Client: The target is a DUF1488 domain-containing protein from Rhizobium: MSLKFVTAFLRSSGENAMIILEEAGCNQIAVVDKQALLDVASPPRADETRLQENIELFCDIVRAKHCVKDIASDGRIHISAGDVSKWKSDPGHRH

The starting binder is a nanobody: QLQLVESGGGLVQAGGSLRLSCTASGSTANMGWFRQGPGKEREFVAVIKWDDSRMYYVDSVKGRFTISRDNAKNTLYLQMNSLKSEDTAVYYCAASEMTPEELLRYWGKGTRVTVSS

Folding the sequences together gives this model.
Amino acid sequence: MSLKFVTAFLRSSGENAMIILEEAGCNQIAVVDKQALLDVASPPRADETRLQENIELFCDIVRAKHCVKDIASDGRIHISAGDVSKWKSDPGHRH
Amino acid sequence: QLQLVESGGGLVQAGGSLRLSCTASGSTANMGWFRQGPGKEREFVAVIKWDDSRMYYVDSVKGRFTISRDNAKNTLYLQMNSLKSEDTAVYYCAASEMTPEELLRYWGKGTRVTVSS
Repeated sequence: MSLKFVTAFLRSSGENAMIILEEAGCNQIAVVDKQALLDVASPPRADETRLQENIELFCDIVRAKHCVKDIASDGRIHISAGDVSKWKSDPGHRH
Repeated sequence: QLQLVESGGGLVQAGGSLRLSCTASGSTANMGWFRQGPGKEREFVAVIKWDDSRMYYVDSVKGRFTISRDNAKNTLYLQMNSLKSEDTAVYYCAASEMTPEELLRYWGKGTRVTVSS
């Protein structure tokens, strides 16, 4: 009953990433902004390796935002650096 | 290095059909189709997972488009039926290699589809 990871990729601009998830045959698209990629780990990087290494964390953030209907008008869930910072500061969100 | 070459694009009347092909230079795991319309960012169209049993589509193409592949030919297909002017775009093939990479890392140069009214 939760969003299931389908795939992800860096957008053609190389500045942010897109994550595609699915629930009951319906897609949910999320966008991870560049600063979120830079901030999620050290050193600051926004490449495919950074995305791959942190895909589970981003998906968990997407699921949390989906649950409270924090969905932009374009139907996408946006993950900002603030979202990453908030997630990492909550002891219940580790591991 | 994996190379992807799309073909099959062209001009088609609304309501018509078109079949896109994408040939990979080597083995692939996940493959997908994406498109970029005029003035828009590239968007997800369809993905077929490495086991060929799971296929995912953007809602706007469900029931009209079918993704498939022929592993013997290293070729991905997109059958597009009931085409609409909104489907006008450059269509890109994307792929991952085998595990551990779940991301679509390799991209073709695209093939243009124009749907006229």

Where do they meet?

Consultant: With each chain numbered sequentially rather than by antibody convention, the binder covers target strand residues F5 to F9, I20, E22 and N27, and helical residues E48, L51 and Q52. All structures and outcomes here come from computation, not from an assay.

Client: The first candidate is Y56H/L103Y. Binder Y56 rests on target V6 and E22, and L103 sits among target A8, E48, L51 and Q52.

Consultant: The pair is predicted to destabilize the complex severely, leaving no reliable binding arrangement. Tyrosine may crowd the space around 103, but neither replacement can be blamed separately.

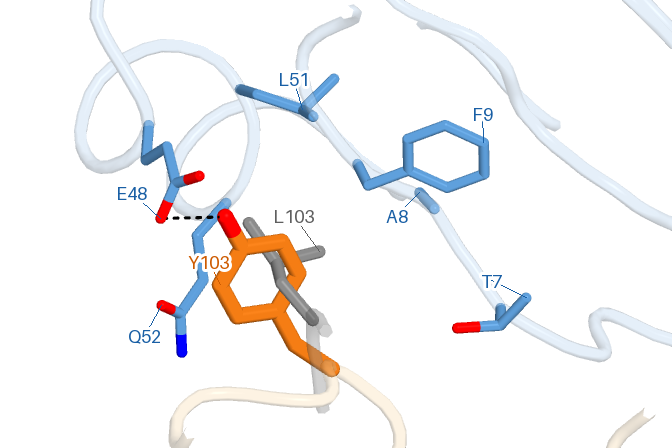
L103Y beside target A8, E48, L51 and Q52, with the old side chain gray, the new orange and target residues blue. Here and below, any dashes link polar atoms that lie close in one sampled model; the description keeps to bonds found in a majority of the models.

Client: What about Y56F, at that same contact with target V6 and E22?

Consultant: Predicted stability is essentially unchanged. Phenylalanine keeps both contacts, so the hydroxyl seems dispensable in this setting. The starting design stays.

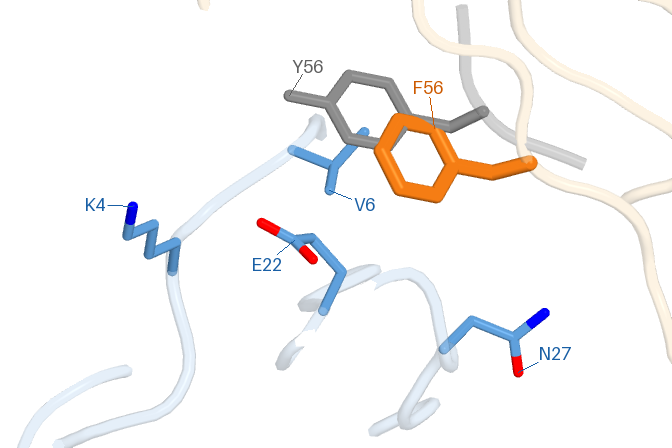
Y56F near target K4, V6, E22 and N27.

Client: Binder R105 forms a salt bridge with target E48. How does R105N fare?

Consultant: It is predicted to be neutral and is not kept. Asparagine only grazes E48, but new contacts from binder P100 and E102 to the target helix may compensate.

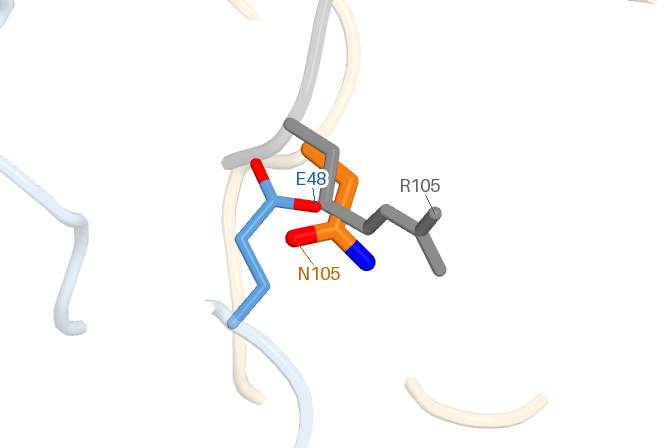
R105N beside target E48.

Client: And R105M, replacing the same partner of target E48?

Consultant: That is predicted to destabilize the complex, and the binder's placement becomes uncertain. Asparagine also lacks the charge, so the trouble may be a hydrophobic group beside a carboxylate.

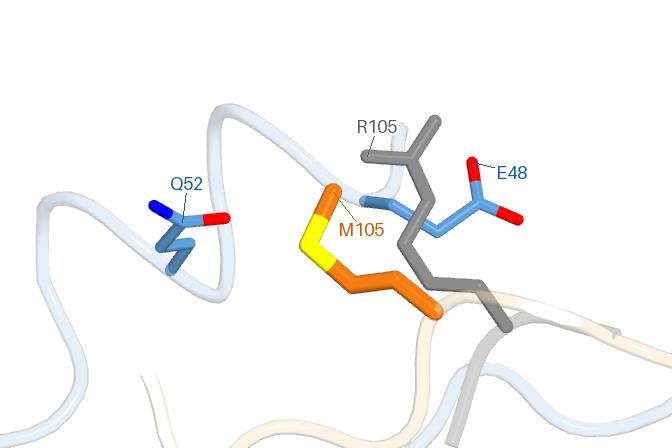
R105M near target E48 and Q52.

Client: Y56L removes the ring lying against target V6 and E22. What happens?

Consultant: It is predicted to stabilize the complex and becomes the best design so far. Leucine meets target E22, G25 and N27, perhaps fitting that edge more snugly here. Binder F44 and L104 gain contacts with target I29 and F9, respectively, and binder R54 pairs with target E22.

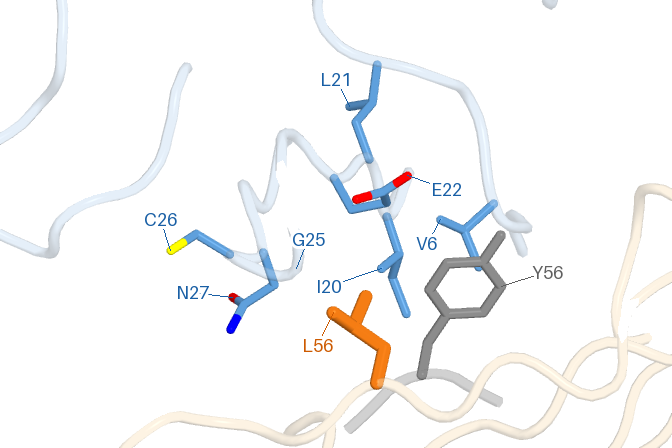
Y56L among target V6, E22, G25 and N27.

Client: On that design, consider E102W/L104N. Binder E102 touches target F5, Q52 and I55, L104 touches target T7 and F9, and both form backbone hydrogen bonds with target A8.

Consultant: Strong destabilization is predicted, with no dependable docking. Added bulk at 102 or lost hydrophobic contact at 104 could be responsible.

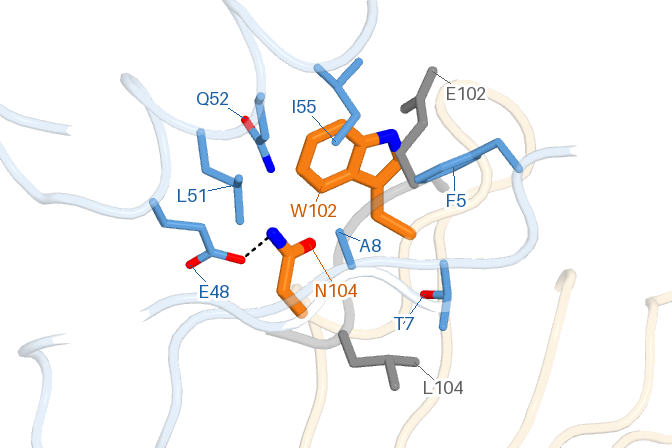
E102W/L104N near target F5, T7, A8, Q52 and I55.

Client: What does L56Q do where leucine meets target E22, G25 and N27?

Consultant: It is predicted to destabilize the complex greatly, and no clear arrangement emerges. Flexible, polar glutamine probably packs less well than leucine or an aromatic ring.

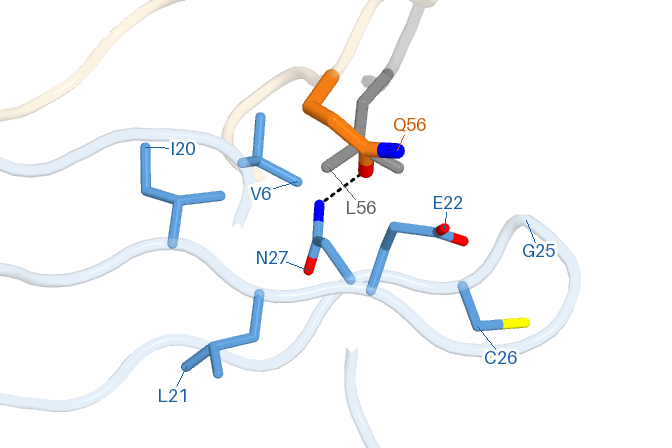
L56Q among target V6, E22, G25 and N27.

Client: And L104F, where leucine lies against target T7 and F9 and bonds to the A8 backbone?

Consultant: The prediction is a sharply destabilized complex, without trustworthy contacts. A larger, rigid ring may push the two backbones apart.

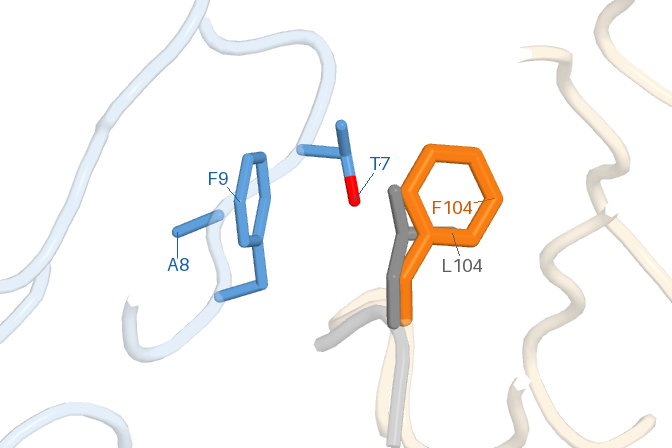
L104F beside target T7, A8 and F9.

Client: Binder K49 leans on target V6. How about K49W?

Consultant: This candidate is predicted to destabilize the complex. Tryptophan reaches target V6 and E22, while binder L104 loses target F9. With other contacts gained, the cause is unclear.

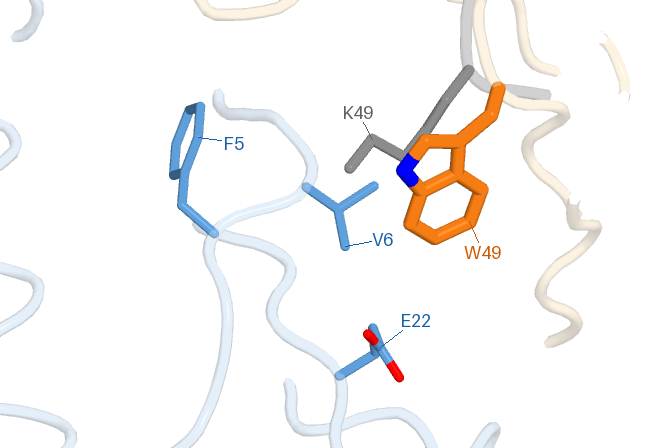
K49W near target F5, V6 and E22.

Client: Next is A29G/L103V. Binder A29 has no consistent target contact, while L103 touches target A8, E48, L51 and Q52.

Consultant: Together they are predicted to stabilize the complex, joining L56 in the best design so far. Valine retains those neighbors and adds a hydrogen bond from its backbone to target Q52, while G29 stays off the interface. The shorter side chain may let the loop settle closer, though the credit cannot be divided.

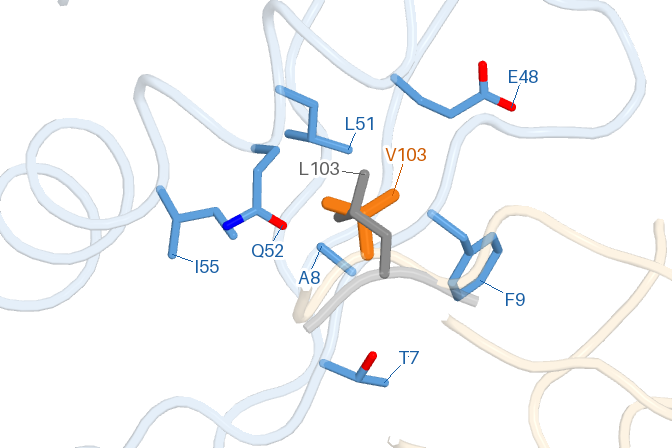
L103V among target A8, E48, L51 and Q52.

Client: Binder E102 now touches target F5, and its backbone bonds to target T7 and Q52. What follows from E102G?

Consultant: Predicted stability holds about level, and E102 stays. Glycine keeps the T7 bond and binder E101 takes over the Q52 bond, suggesting that backbone matters more than side chain here.

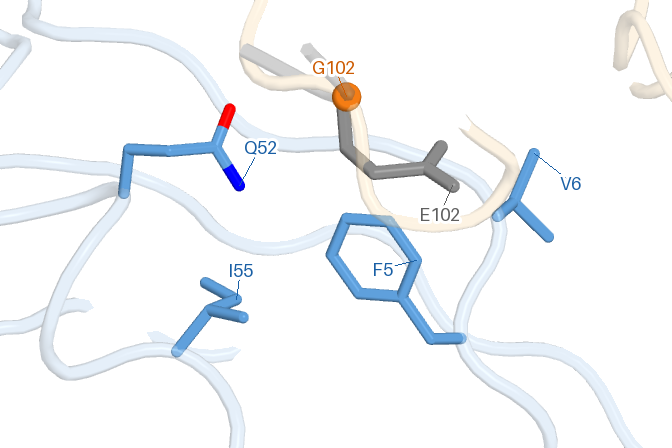
E102G near target F5, V6, Q52 and I55.

Client: L56Y restores tyrosine where leucine now touches target V6, E22, G25 and N27. What is the result?

Consultant: It is predicted to stabilize the complex, giving a new best design so far. Tyrosine covers target V6 and E22 and hydrogen-bonds to target K4, which it does not do in the starting design. The preference has reversed, perhaps because A29G/L103V subtly changes how the binder sits.

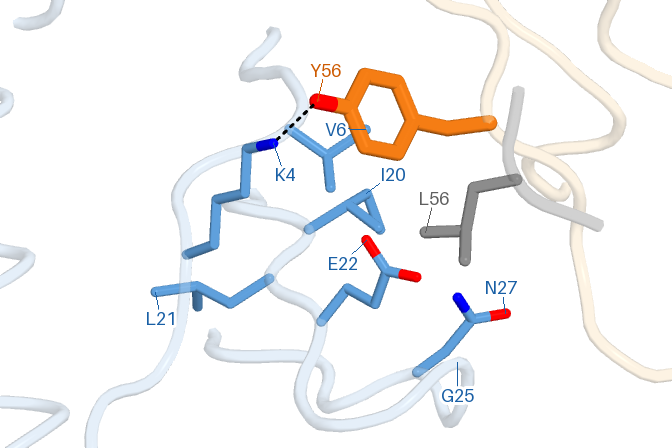
L56Y among target K4, V6, E22 and N27.

Client: What about K49Y/R105H? Binder K49 touches target V6 and bonds to its backbone, and R105 rests against target E48.

Consultant: This pair is predicted to destabilize the complex substantially. Tyrosine keeps the hydrogen bond but loses the V6 packing, and histidine still meets E48. Such modest differences hardly explain the size of the loss.

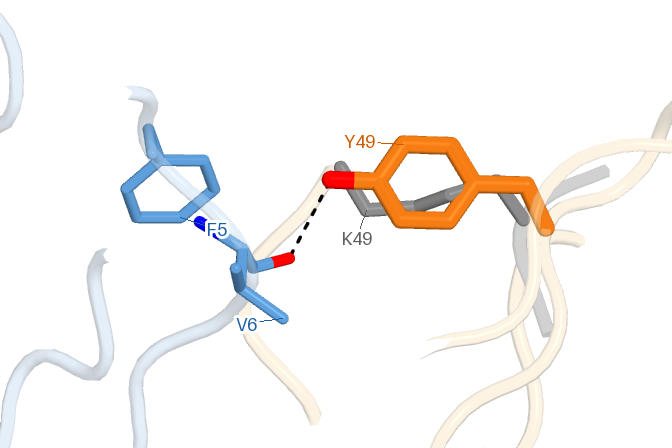
K49Y beside target F5 and V6.

Client: And P100H/E102N? Binder P100 just brushes target Q52, while E102 touches target F5 and bonds through its backbone to Q52.

Consultant: A destabilized complex is predicted. Yet histidine contacts Q52 more fully, and asparagine keeps both interactions while adding a backbone bond to target A8. The contacts offer no explanation.

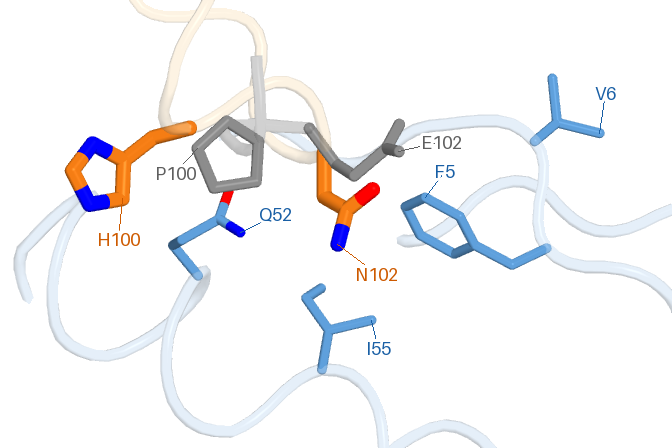
P100H/E102N near target F5, V6, Q52 and I55.

Client: How does E102W do alone, at that contact with target F5 and Q52?

Consultant: It is predicted to destabilize the complex heavily. Tryptophan still meets F5, with backbone bonds to target T7 and Q52, but binder D59 loses a hydrogen bond to target N27. Since glycine is tolerated, bulk may be straining the wider fit.

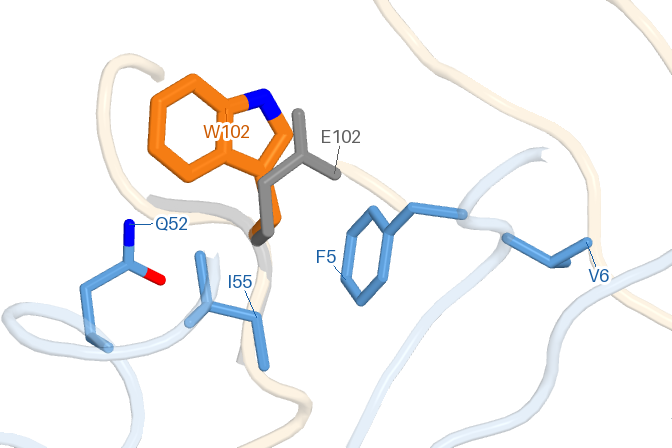
E102W near target F5, V6, Q52 and I55.

Client: What of R105W, where arginine lies against target E48?

Consultant: Here the prediction is major destabilization. Tryptophan still touches E48, but the binder shifts and its D59 loses a bond to target N27. As with methionine, a hydrophobic side chain seems ill suited to this polar spot.

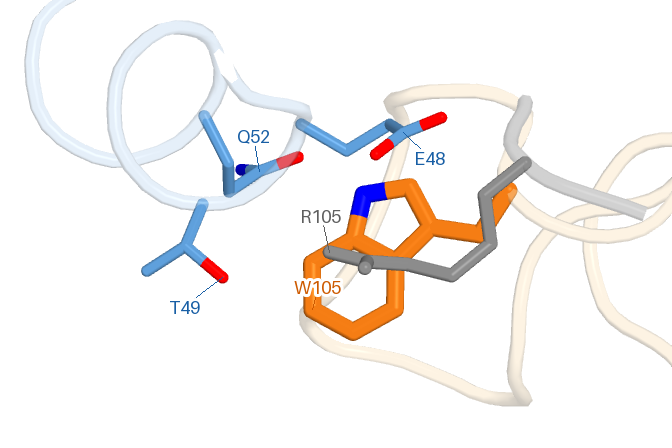
R105W beside target E48, T49 and Q52.

Client: Does P100G matter, given proline's light touch on target Q52?

Consultant: It makes little predicted difference and is not carried forward. Glycine also just skims Q52, so the proline ring appears unnecessary.

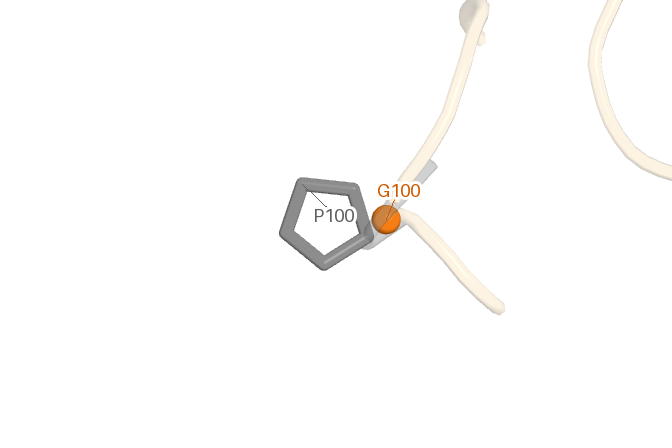
P100G, with no target residue close enough to draw.

Client: Consider E101R/L104E. Binder E101 contacts target Q52, and L104 pairs backbones with target A8.

Consultant: These replacements are predicted to destabilize the complex drastically. The binder moves, leaving R101 grazing target E53 and E104 bonded to target T49 instead of A8. Binder E102 loses target F5 and Q52. Charge at 104 may disfavor the backbone pairing, though R101 could contribute.

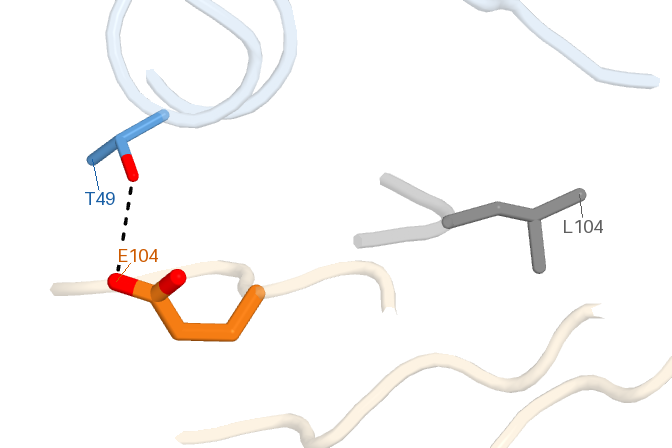
L104E near target T49, with the old binder laid onto the new pose.

Client: Which design is best overall?

Consultant: The one carrying A29G/L103V, with position 56 back to tyrosine. It is predicted to stabilize the complex greatly relative to the start, with a confidently modelled interface: QLQLVESGGGLVQAGGSLRLSCTASGSTGNMGWFRQGPGKEREFVAVIKWDDSRMYYVDSVKGRFTISRDNAKNTLYLQMNSLKSEDTAVYYCAASEMTPEEVLRYWGKGTRVTVSS

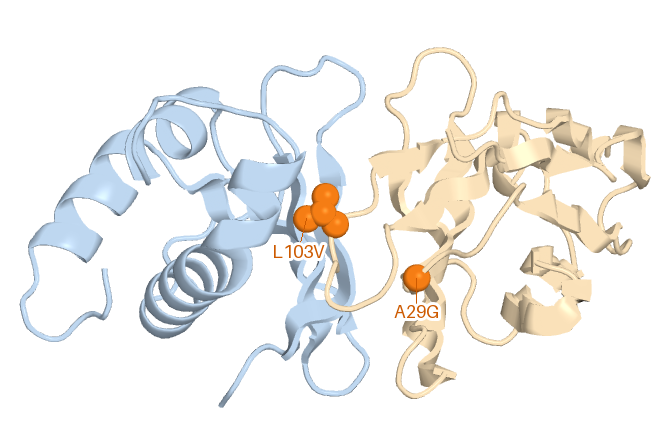
The final complex, target pale blue and binder pale orange, with side chains that differ from the start as orange spheres.

Client: So what does this target want from a binder?

Consultant: The predictions favor a compact hydrophobic residue at binder 103, between target A8 and the helix bearing L51 and Q52, with valine's benefit seen only alongside G29. They favor leucine at 104, its backbone paired with target A8, and lysine at 49 against target V6. Position 56 suits leucine or tyrosine depending on context, with tyrosine preferred when it reaches target K4.

Binder F34, F44 and W107 supply aromatic packing around target F9 and I20, and binder E41 pairs with target R11 and R76, though none of these is varied. Binder 100 and 102 each tolerate glycine, and 105 accepts polar arginine or asparagine. The predictions argue against tryptophan at 49, 102 or 105, methionine at 105, phenylalanine at 104 and glutamine at 56.